Interviewer: A glutamate on one helix of our target, an ABM domain-containing protein from Gammaproteobacteria, meets both a tyrosine and a lysine of the starting nanobody.

The target sequence is: MSKVILQGHILVPDNDLETVTKALVVHKELTLEEPGCIVFRVSQSTLQPNRFEVYEEFTSREAFEAHQQRIKASEWGEISKNVTRHYQVTDVPTS

The nanobody starts as: QVQLVESGGGVVQPGRSLRLSCAASGFELSLYAMGWYRQAPGKQRELVASITGILGTPNYADSVKGRFTISRDNSKNTMYLQMNSLKPEDTAVYYCAKILYFGGRPPKAYWGQGTQVTVSS

Modelled complex:
């Protein structure tokens, strides 16, 4: 089995910043309730308020893909449609 | 602490109306997907109506479309279900829910204690 790690950052347009920031709080809470979510970290840069650092871990590729399907259809997906994402996704063997 | 308190249930004749209320505490109701579910004796809990968090988009079960309206008052941190043209098949315990994950049956949620609605001639 391979753990999946997503890491990188997002850039939020200035006009969307307030709404996306509120939605991120909810998105984190919902993601941590998903089967197979191990870690979900998001933190706003103090020097670049439109930049958020992101780090996520999932128990499997299946759990990660289910997460991606949920967010595609979610309110988070609509609110964040203009966010640009700069991620690396890595499969890490656990055994 | 998340708390959900339902009120407004009762016994009514067919064709009448009821308004259910769900007072929320411990979280800002307007940020989360919320729902009304119902459970009749011997049946599984089923979705009646839901409303998305920030965008506030309602959704309804086919059996209640055009008769029931979900709404909320953000200043009171309260969600409502207006139930018009009630039928005997609407008889159930109605539950308010803060929905965390839709993928289960029932979904993963914080639930209220429920309020009984009985529609009988």
């Amino acid at each position: 089995m391979s753990k999946v790690i997503l890491q990188g950052h997002i850039l939020v347009p200035d006009n969307d910043l307030e709404t996306v920031t509120k939605a991120l709080v909810v998105h984190k809470e919902l993601t941590l309730e998903e089967p197979g979510c191990i870690v979900f970290r998001v933190s706003q840069s103090t020097l670049q308020p439109n930049r958020f650092e992101v780090y996520e871990e999932f128990t499997s590729r299946e759990a990660f893909e289910a997460h991606q399907q949920r967010i595609k259809a979610s309110e988070w997906g609509e609110i964040s449609k203009n966010v640009t994402r700069h991620y690396q996704v890595t499969d890490v063997p656990t055994s | 602490q998340v708390q959900l308190v339902e009120s407004g249930g009762g016994v009514v004749q067919p064709g009448r109306s009821l308004r259910l209320s769900c007072a929320a505490s411990g979280f800002e109701l307007s940020l989360y997907a919320m729902g009304w579910y119902r459970q009749a004796p011997g049946k599984q809990r089923e979705l009646v109506a839901s409303i998305t968090g920030i965008l506030g988009t309602p959704n309804y079960a086919d059996s209640v479309k055009g008769r029931f309206t979900i709404s909320r008052d953000n200043s009171k941190n309260t969600m409502y279900l207006q139930m018009n043209s009630l039928k005997p098949e609407d008889t159930a315990v109605y539950y308010c829910a803060k929905i965390l994950y839709f993928g289960g049956r029932p979904p993963k949620a914080y639930w209220g204690q429920g309020t009984q609605v009985t529609v009988s001639s």

How does the site look?

Designer: That is the target's Glu29, beside its Val26, Leu30 and Glu33. Another helical stretch supplies Glu75, Glu78 and Ile79, so the site mixes acidic and hydrophobic side chains. The structures are predictions, and every verdict on binding is computed from them rather than measured. Numbering is sequential along each chain and follows no antibody scheme. Each step starts from the best design so far, the template.

Interviewer: Does changing the binder's Ile99 to Thr improve or worsen predicted binding?

Designer: Neither; it looks neutral, so the template stays. This CDR3 isoleucine only grazes the target's Leu30, and threonine makes no stable contact. Elsewhere, the binder's Leu31 and Leu100 gain packing against the target's Lys22 and Glu29 respectively, without evident benefit.

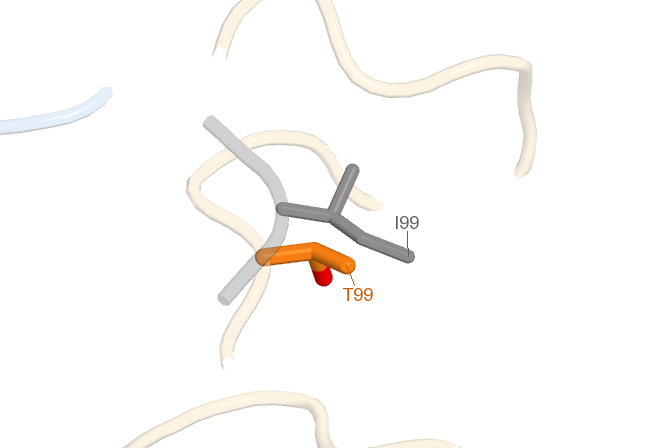
Ile99 to Thr, with the old side chain gray and the new one orange; target residues, blue in close-ups, are too distant to appear here. Only one of the repeated predictions is pictured each time, with dashes for its possible hydrogen bonds; the text goes by what most predictions agree on, which may be fewer bonds.

Interviewer: With Tyr32 to Trp and Lys98 to Arg, is the predicted binder stronger or weaker than the template?

Designer: Neither; it is predicted to bind equivalently, and neither replacement is kept. In CDR1, tryptophan still rests against the target's Val26 and Glu29 and reaches Leu30, but loses tyrosine's hydrogen bond to Glu29. In CDR3, arginine preserves the salt bridge to that glutamate. The broader ring may make up for the missing bond.

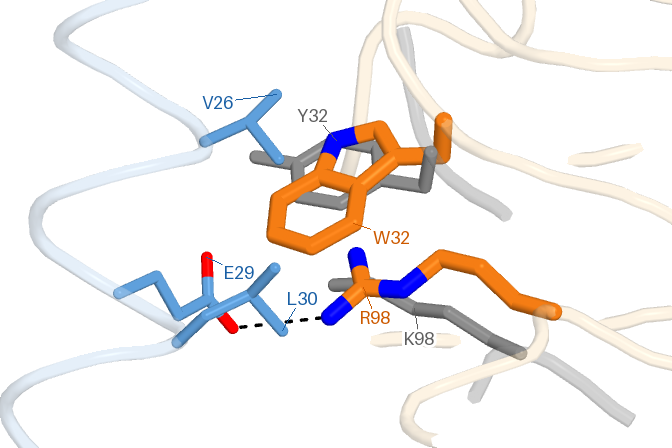
Tyr32 to Trp and Lys98 to Arg, with the target's Val26, Glu29 and Leu30.

Interviewer: Would you expect Leu100 to Arg with Pro106 to Ser to loosen the binder's hold?

Designer: No, the modelled hold is about the same, and the template stands. Arg100 forms a salt bridge with the target's Glu33 where leucine offers packing, while position 106 has no lasting contact either way. The binder gains some packing elsewhere, but its Lys98 and Lys108 lose their bridges to the target's Glu29 and Glu33. Gains and losses seem to cancel.

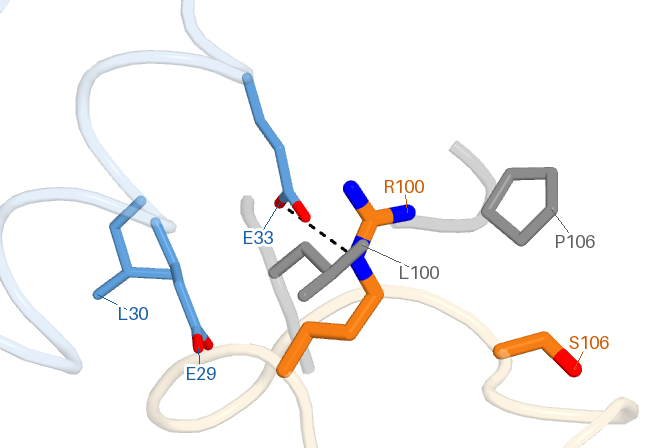
Leu100 to Arg and Pro106 to Ser, with the target's Glu29, Leu30 and Glu33.

Interviewer: Do Leu55 to Glu and Lys108 to Tyr improve or worsen predicted binding?

Designer: They worsen it greatly, leaving no reliable predicted pose, and are dropped. In the template, CDR2's Leu55 lies against the target's Glu75, Glu78 and Ile79, and CDR3's Lys108 pairs with the target's Glu33. A new carboxylate among glutamates is probably repelled, and tyrosine cannot form a salt bridge, but this step cannot separate those effects.

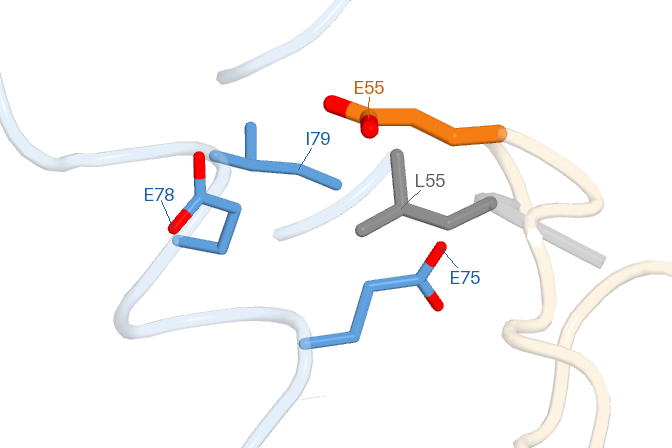
Leu55 to Glu, with the target's Glu75, Glu78 and Ile79.

Interviewer: Which describes the prediction for Tyr32 to Phe with Ile54 to Val, a stronger binder or a weaker one?

Designer: A weaker one, with no convincing modelled placement, so we keep the template. Phenylalanine lacks the hydroxyl that bonds to the target's Glu29. Valine shortens a CDR2 side chain that nestles against the target's Lys22, Ala23 and Ile79. Either could matter, although the tryptophan variant manages without that hydrogen bond.

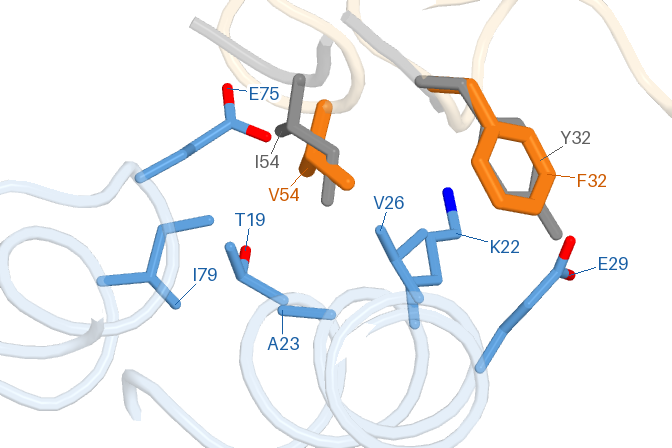
Tyr32 to Phe and Ile54 to Val, with target residues including Lys22, Ala23, Val26, Glu29 and Ile79.

Interviewer: Would you expect Leu55 to His with Lys108 to Asp to loosen the hold?

Designer: Yes, the predicted hold loosens and the pose becomes uncertain, so neither carries forward. Histidine is more polar than leucine and may sit less well against the target's Ile79. Aspartate puts a negative charge where lysine pairs with the target's Glu33. Either or both could be responsible.

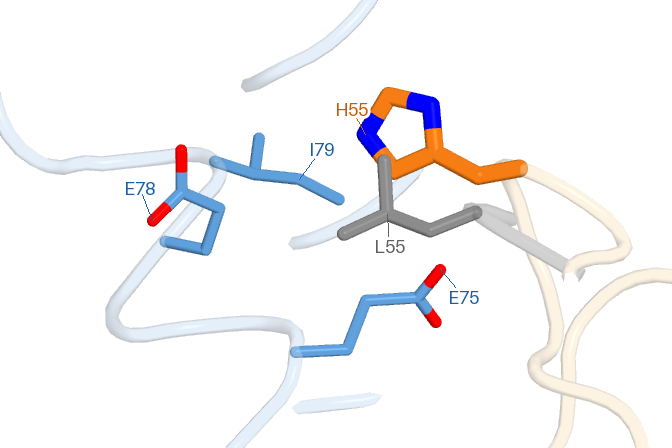
Leu55 to His, with the target's Glu75, Glu78 and Ile79.

Interviewer: Can you tell me whether Lys98 to Tyr alone improves or worsens computed binding?

Designer: It worsens it sharply, with no dependable pose predicted, and lysine stays. Tyrosine cannot make lysine's salt bridge to the target's Glu29. Yet the Arg100 variant loses that bridge without apparent cost, so I suspect the rigid ring also fits poorly where flexible lysine or arginine can sit.

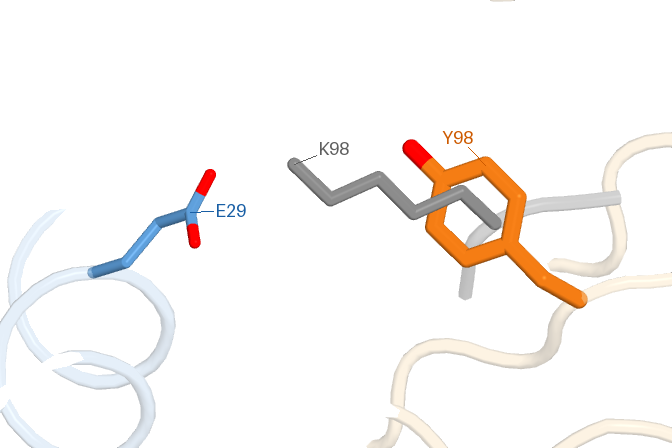
Lys98 to Tyr, with the target's Glu29.

Interviewer: Is Leu100 to Met with Lys108 to Asn predicted to bind more strongly or more weakly?

Designer: Neither; the prediction is level, and the template remains. Methionine extends leucine's packing on the target's Glu33 to Glu29 and Leu30, while asparagine gives up the salt bridge and only brushes Glu33. Either that bridge is dispensable or the added packing compensates.

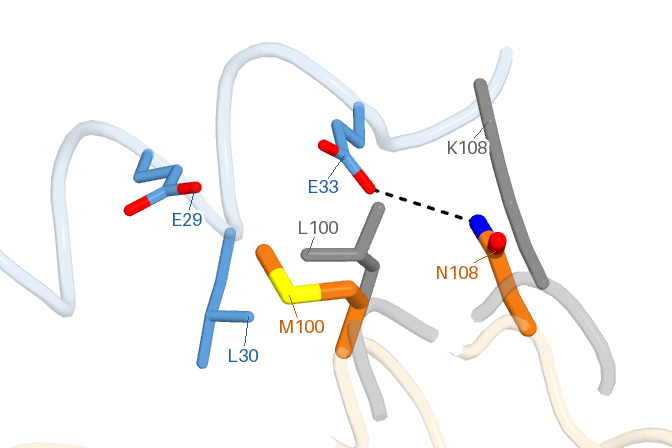
Leu100 to Met and Lys108 to Asn, with the target's Glu29, Leu30 and Glu33.

Interviewer: Would you expect Leu31 to Trp with Leu100 to Met to loosen the hold?

Designer: No, the computed hold is essentially unchanged, and neither is adopted. CDR1's Leu31 skims the target's Val26 and Glu75, whereas tryptophan lies across its Lys22, Val25 and Val26. Methionine again spreads over the target's Glu29, Leu30 and Glu33. The contacts don't explain why this extra packing brings no gain.

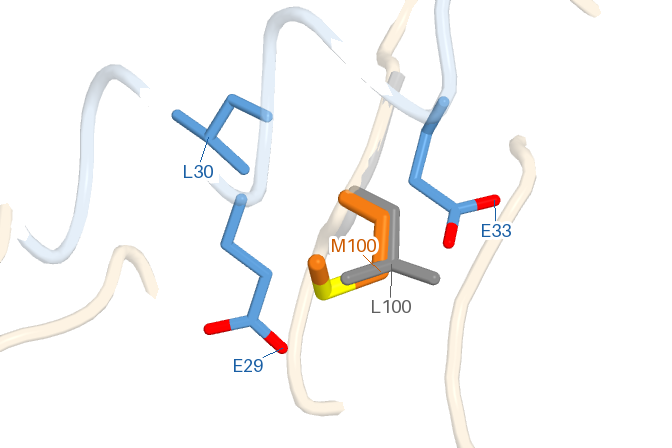
Leu100 to Met, with the target's Glu29, Leu30 and Glu33.

Interviewer: Does Tyr32 to Ile improve or worsen predicted binding?

Designer: It worsens it, and the modelled pose is unreliable, so tyrosine stays. Isoleucine has neither the ring that covers the target's Val26 and Glu29 nor the hydroxyl that bonds to Glu29. Since tryptophan is tolerated alongside Arg98, a broad aromatic face probably suits this spot better than a branched chain.

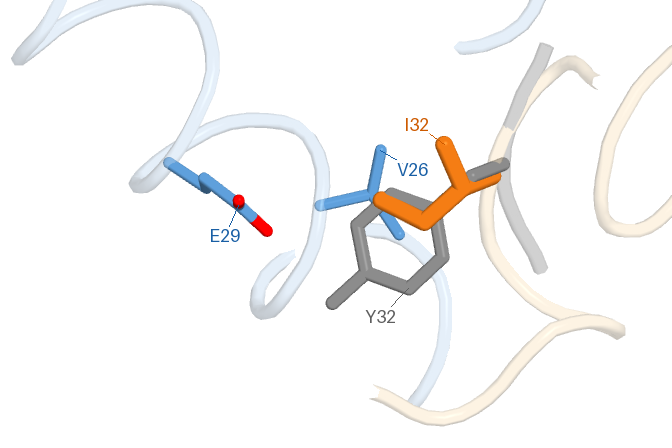
Tyr32 to Ile, with the target's Val26 and Glu29.

Interviewer: Does Gly53 to Ala give a stronger or a weaker binder in the prediction?

Designer: A far weaker one, without a credible predicted pose, so it is discarded. This CDR2 glycine hardly meets the target's Glu75, so its contacts don't account for the loss. Glycine fits tight spaces and allows backbone angles that other residues resist, and the loop may need either property.

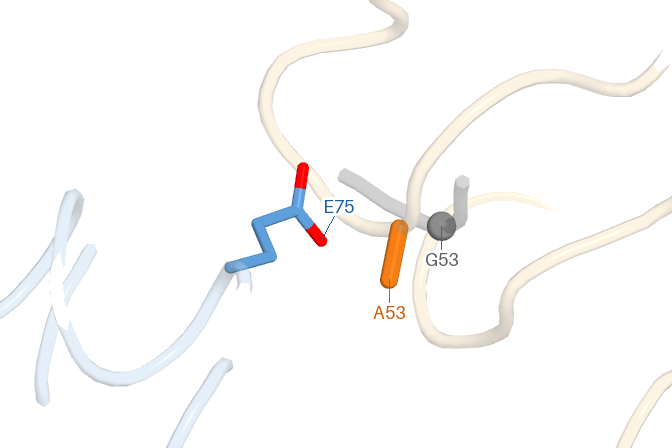
Gly53 to Ala, with the target's Glu75.

Interviewer: Would you expect Gly53 to Arg to loosen the hold?

Designer: Yes, the predicted hold loosens greatly, again with no trustworthy pose, and glycine remains. A positive charge near the target's Glu75 looks attractive. But if even alanine's methyl disturbs the loop, arginine probably cannot be accommodated well enough to use its charge.

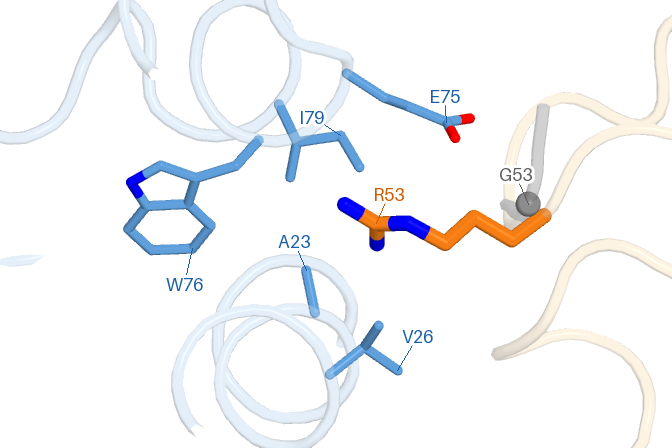
Gly53 to Arg, with the target's Ala23, Val26, Glu75, Trp76 and Ile79.

Interviewer: Does Leu55 to Ile improve or worsen modelled binding?

Designer: Neither; it looks neutral, and leucine stays. Isoleucine keeps the backbone hydrogen bond to the target's Glu75 and the packing against Glu75, Glu78 and Ile79. A hydrophobic side chain of this size seems sufficient, with either branching.

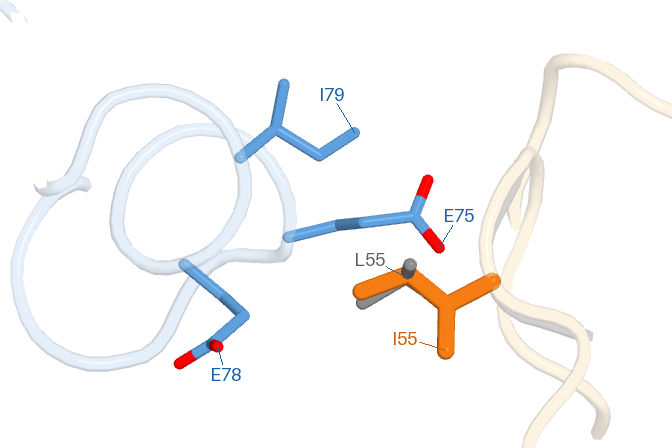
Leu55 to Ile, with the target's Glu75, Glu78 and Ile79.

Interviewer: Is the Tyr101 to Ala variant predicted to be a stronger binder or a weaker one?

Designer: Neither; it is expected to bind equivalently, so the template is unchanged. This CDR3 tyrosine leans on the target's loop residues Glu34 and Pro35 and its helical Arg70, while alanine has no persistent contact. That packing apparently contributes little, so a visible contact need not be an important one.

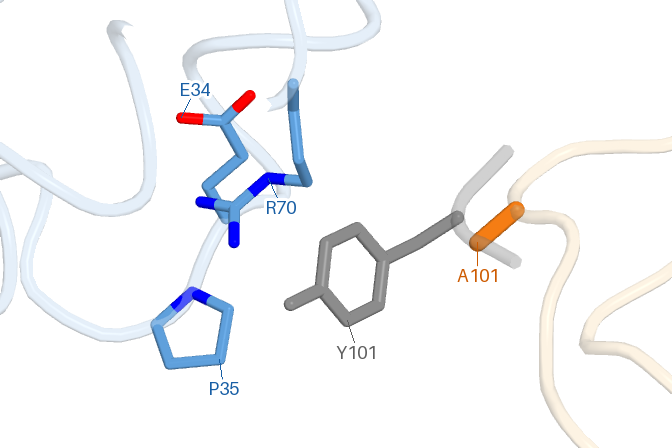
Tyr101 to Ala, with the target's Glu34, Pro35 and Arg70.

Interviewer: Would you expect Thr52 to Arg with Ile54 to Phe to loosen the hold?

Designer: No, the predicted hold tightens greatly, and this becomes the template. Threonine hydrogen-bonds to the target's Glu75, which arginine only grazes. Phenylalanine keeps the backbone bond to Glu75 and the packing on the target's Lys22 and Ile79, while trading Ala23 for Thr19.

Elsewhere, the binder's Leu31 settles onto the target's Lys22 and Val25, and Leu100 onto the target's Glu29. The binder's Leu55 and Tyr101 lose their packing on the target's Glu78 and Arg70 respectively. A larger hydrophobic group and a positive charge near glutamates could both help, but neither replacement can take the credit alone.

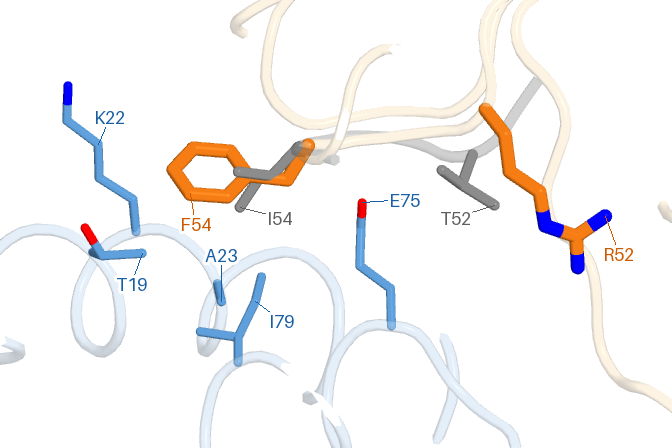
Thr52 to Arg and Ile54 to Phe, with the target's Thr19, Lys22, Ala23, Glu75 and Ile79.

Interviewer: Does Phe54 to Met improve or worsen predicted binding?

Designer: It improves it in the prediction, and Met54 joins Arg52 in the template. Methionine retains the packing on the target's Thr19, Lys22 and Ile79 and the backbone bond to Glu75, and it recovers Ala23. Its flexible chain seems to combine phenylalanine's reach with isoleucine's close fit.

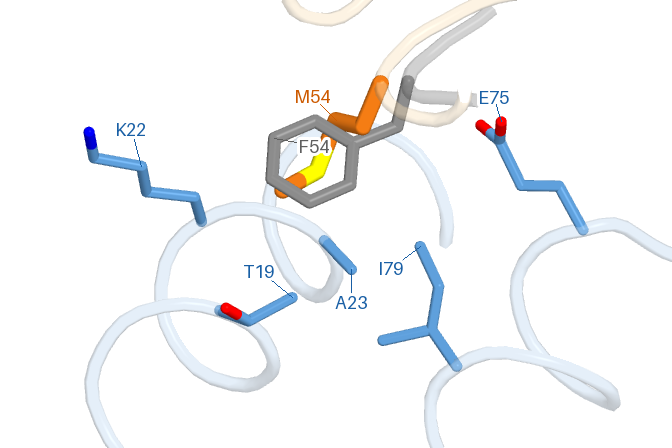
Phe54 to Met, with the target's Thr19, Lys22, Ala23, Glu75 and Ile79.

Interviewer: With Leu31 to Gln and Tyr110 to Asn, is the predicted binder stronger or weaker?

Designer: Much weaker, with no secure pose predicted, so both are dropped. In this template Leu31 rests on the target's Lys22 and Val25, a patch that polar glutamine may suit poorly. CDR3's Tyr110 only skims the target's Glu29 and Glu33, but might support its own loop. The step doesn't show which loss matters.

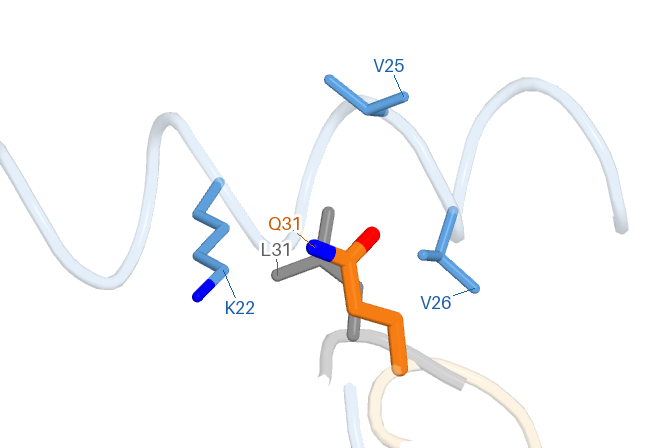
Leu31 to Gln, with the target's Lys22, Val25 and Val26.

Interviewer: Which design comes out best overall?

Designer: The one carrying Thr52 to Arg and Ile54 to Met: QVQLVESGGGVVQPGRSLRLSCAASGFELSLYAMGWYRQAPGKQRELVASIRGMLGTPNYADSVKGRFTISRDNSKNTMYLQMNSLKPEDTAVYYCAKILYFGGRPPKAYWGQGTQVTVSS

It is predicted to bind far better than the starting nanobody, with moderate confidence in the interface. Here Arg52 lies against the target's Glu75 and forms a salt bridge with its Glu78. In CDR3, Phe102 covers the target's Leu30 and Glu33, while the binder's Arg105 hydrogen-bonds to the backbone of that glutamate and touches the target's Pro35.

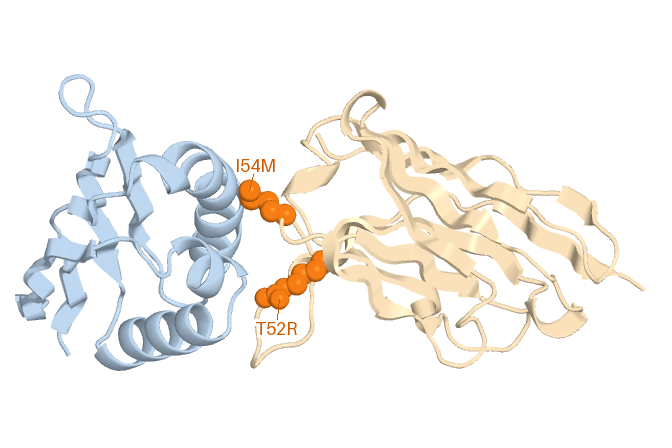
The final complex, with the target pale blue, the binder pale orange and the side chains that differ from the start as orange spheres.

Interviewer: So what does this target want from a binder?

Designer: The predictions favor hydrophobic packing on its helices, with positive side chains near its glutamates. In the binder's CDR2, that means glycine at 53, methionine at 54 and leucine or isoleucine at 55, with backbone bonds to the target's Glu75. Arginine at 52 accompanies the large gain, though its own share is unknown. They also favor a hydrophobic residue at 31, and tyrosine or tryptophan at 32 with lysine or arginine at 98 facing the target's Glu29. Binder positions 99, 100 and 101 look more forgiving.

They argue against adding a side chain at 53, isoleucine at 32 and tyrosine at 98. Polar residues at 31 or 55, phenylalanine at 32, valine at 54, aspartate or tyrosine at 108 and asparagine at 110 also look risky, though that evidence comes only from paired replacements.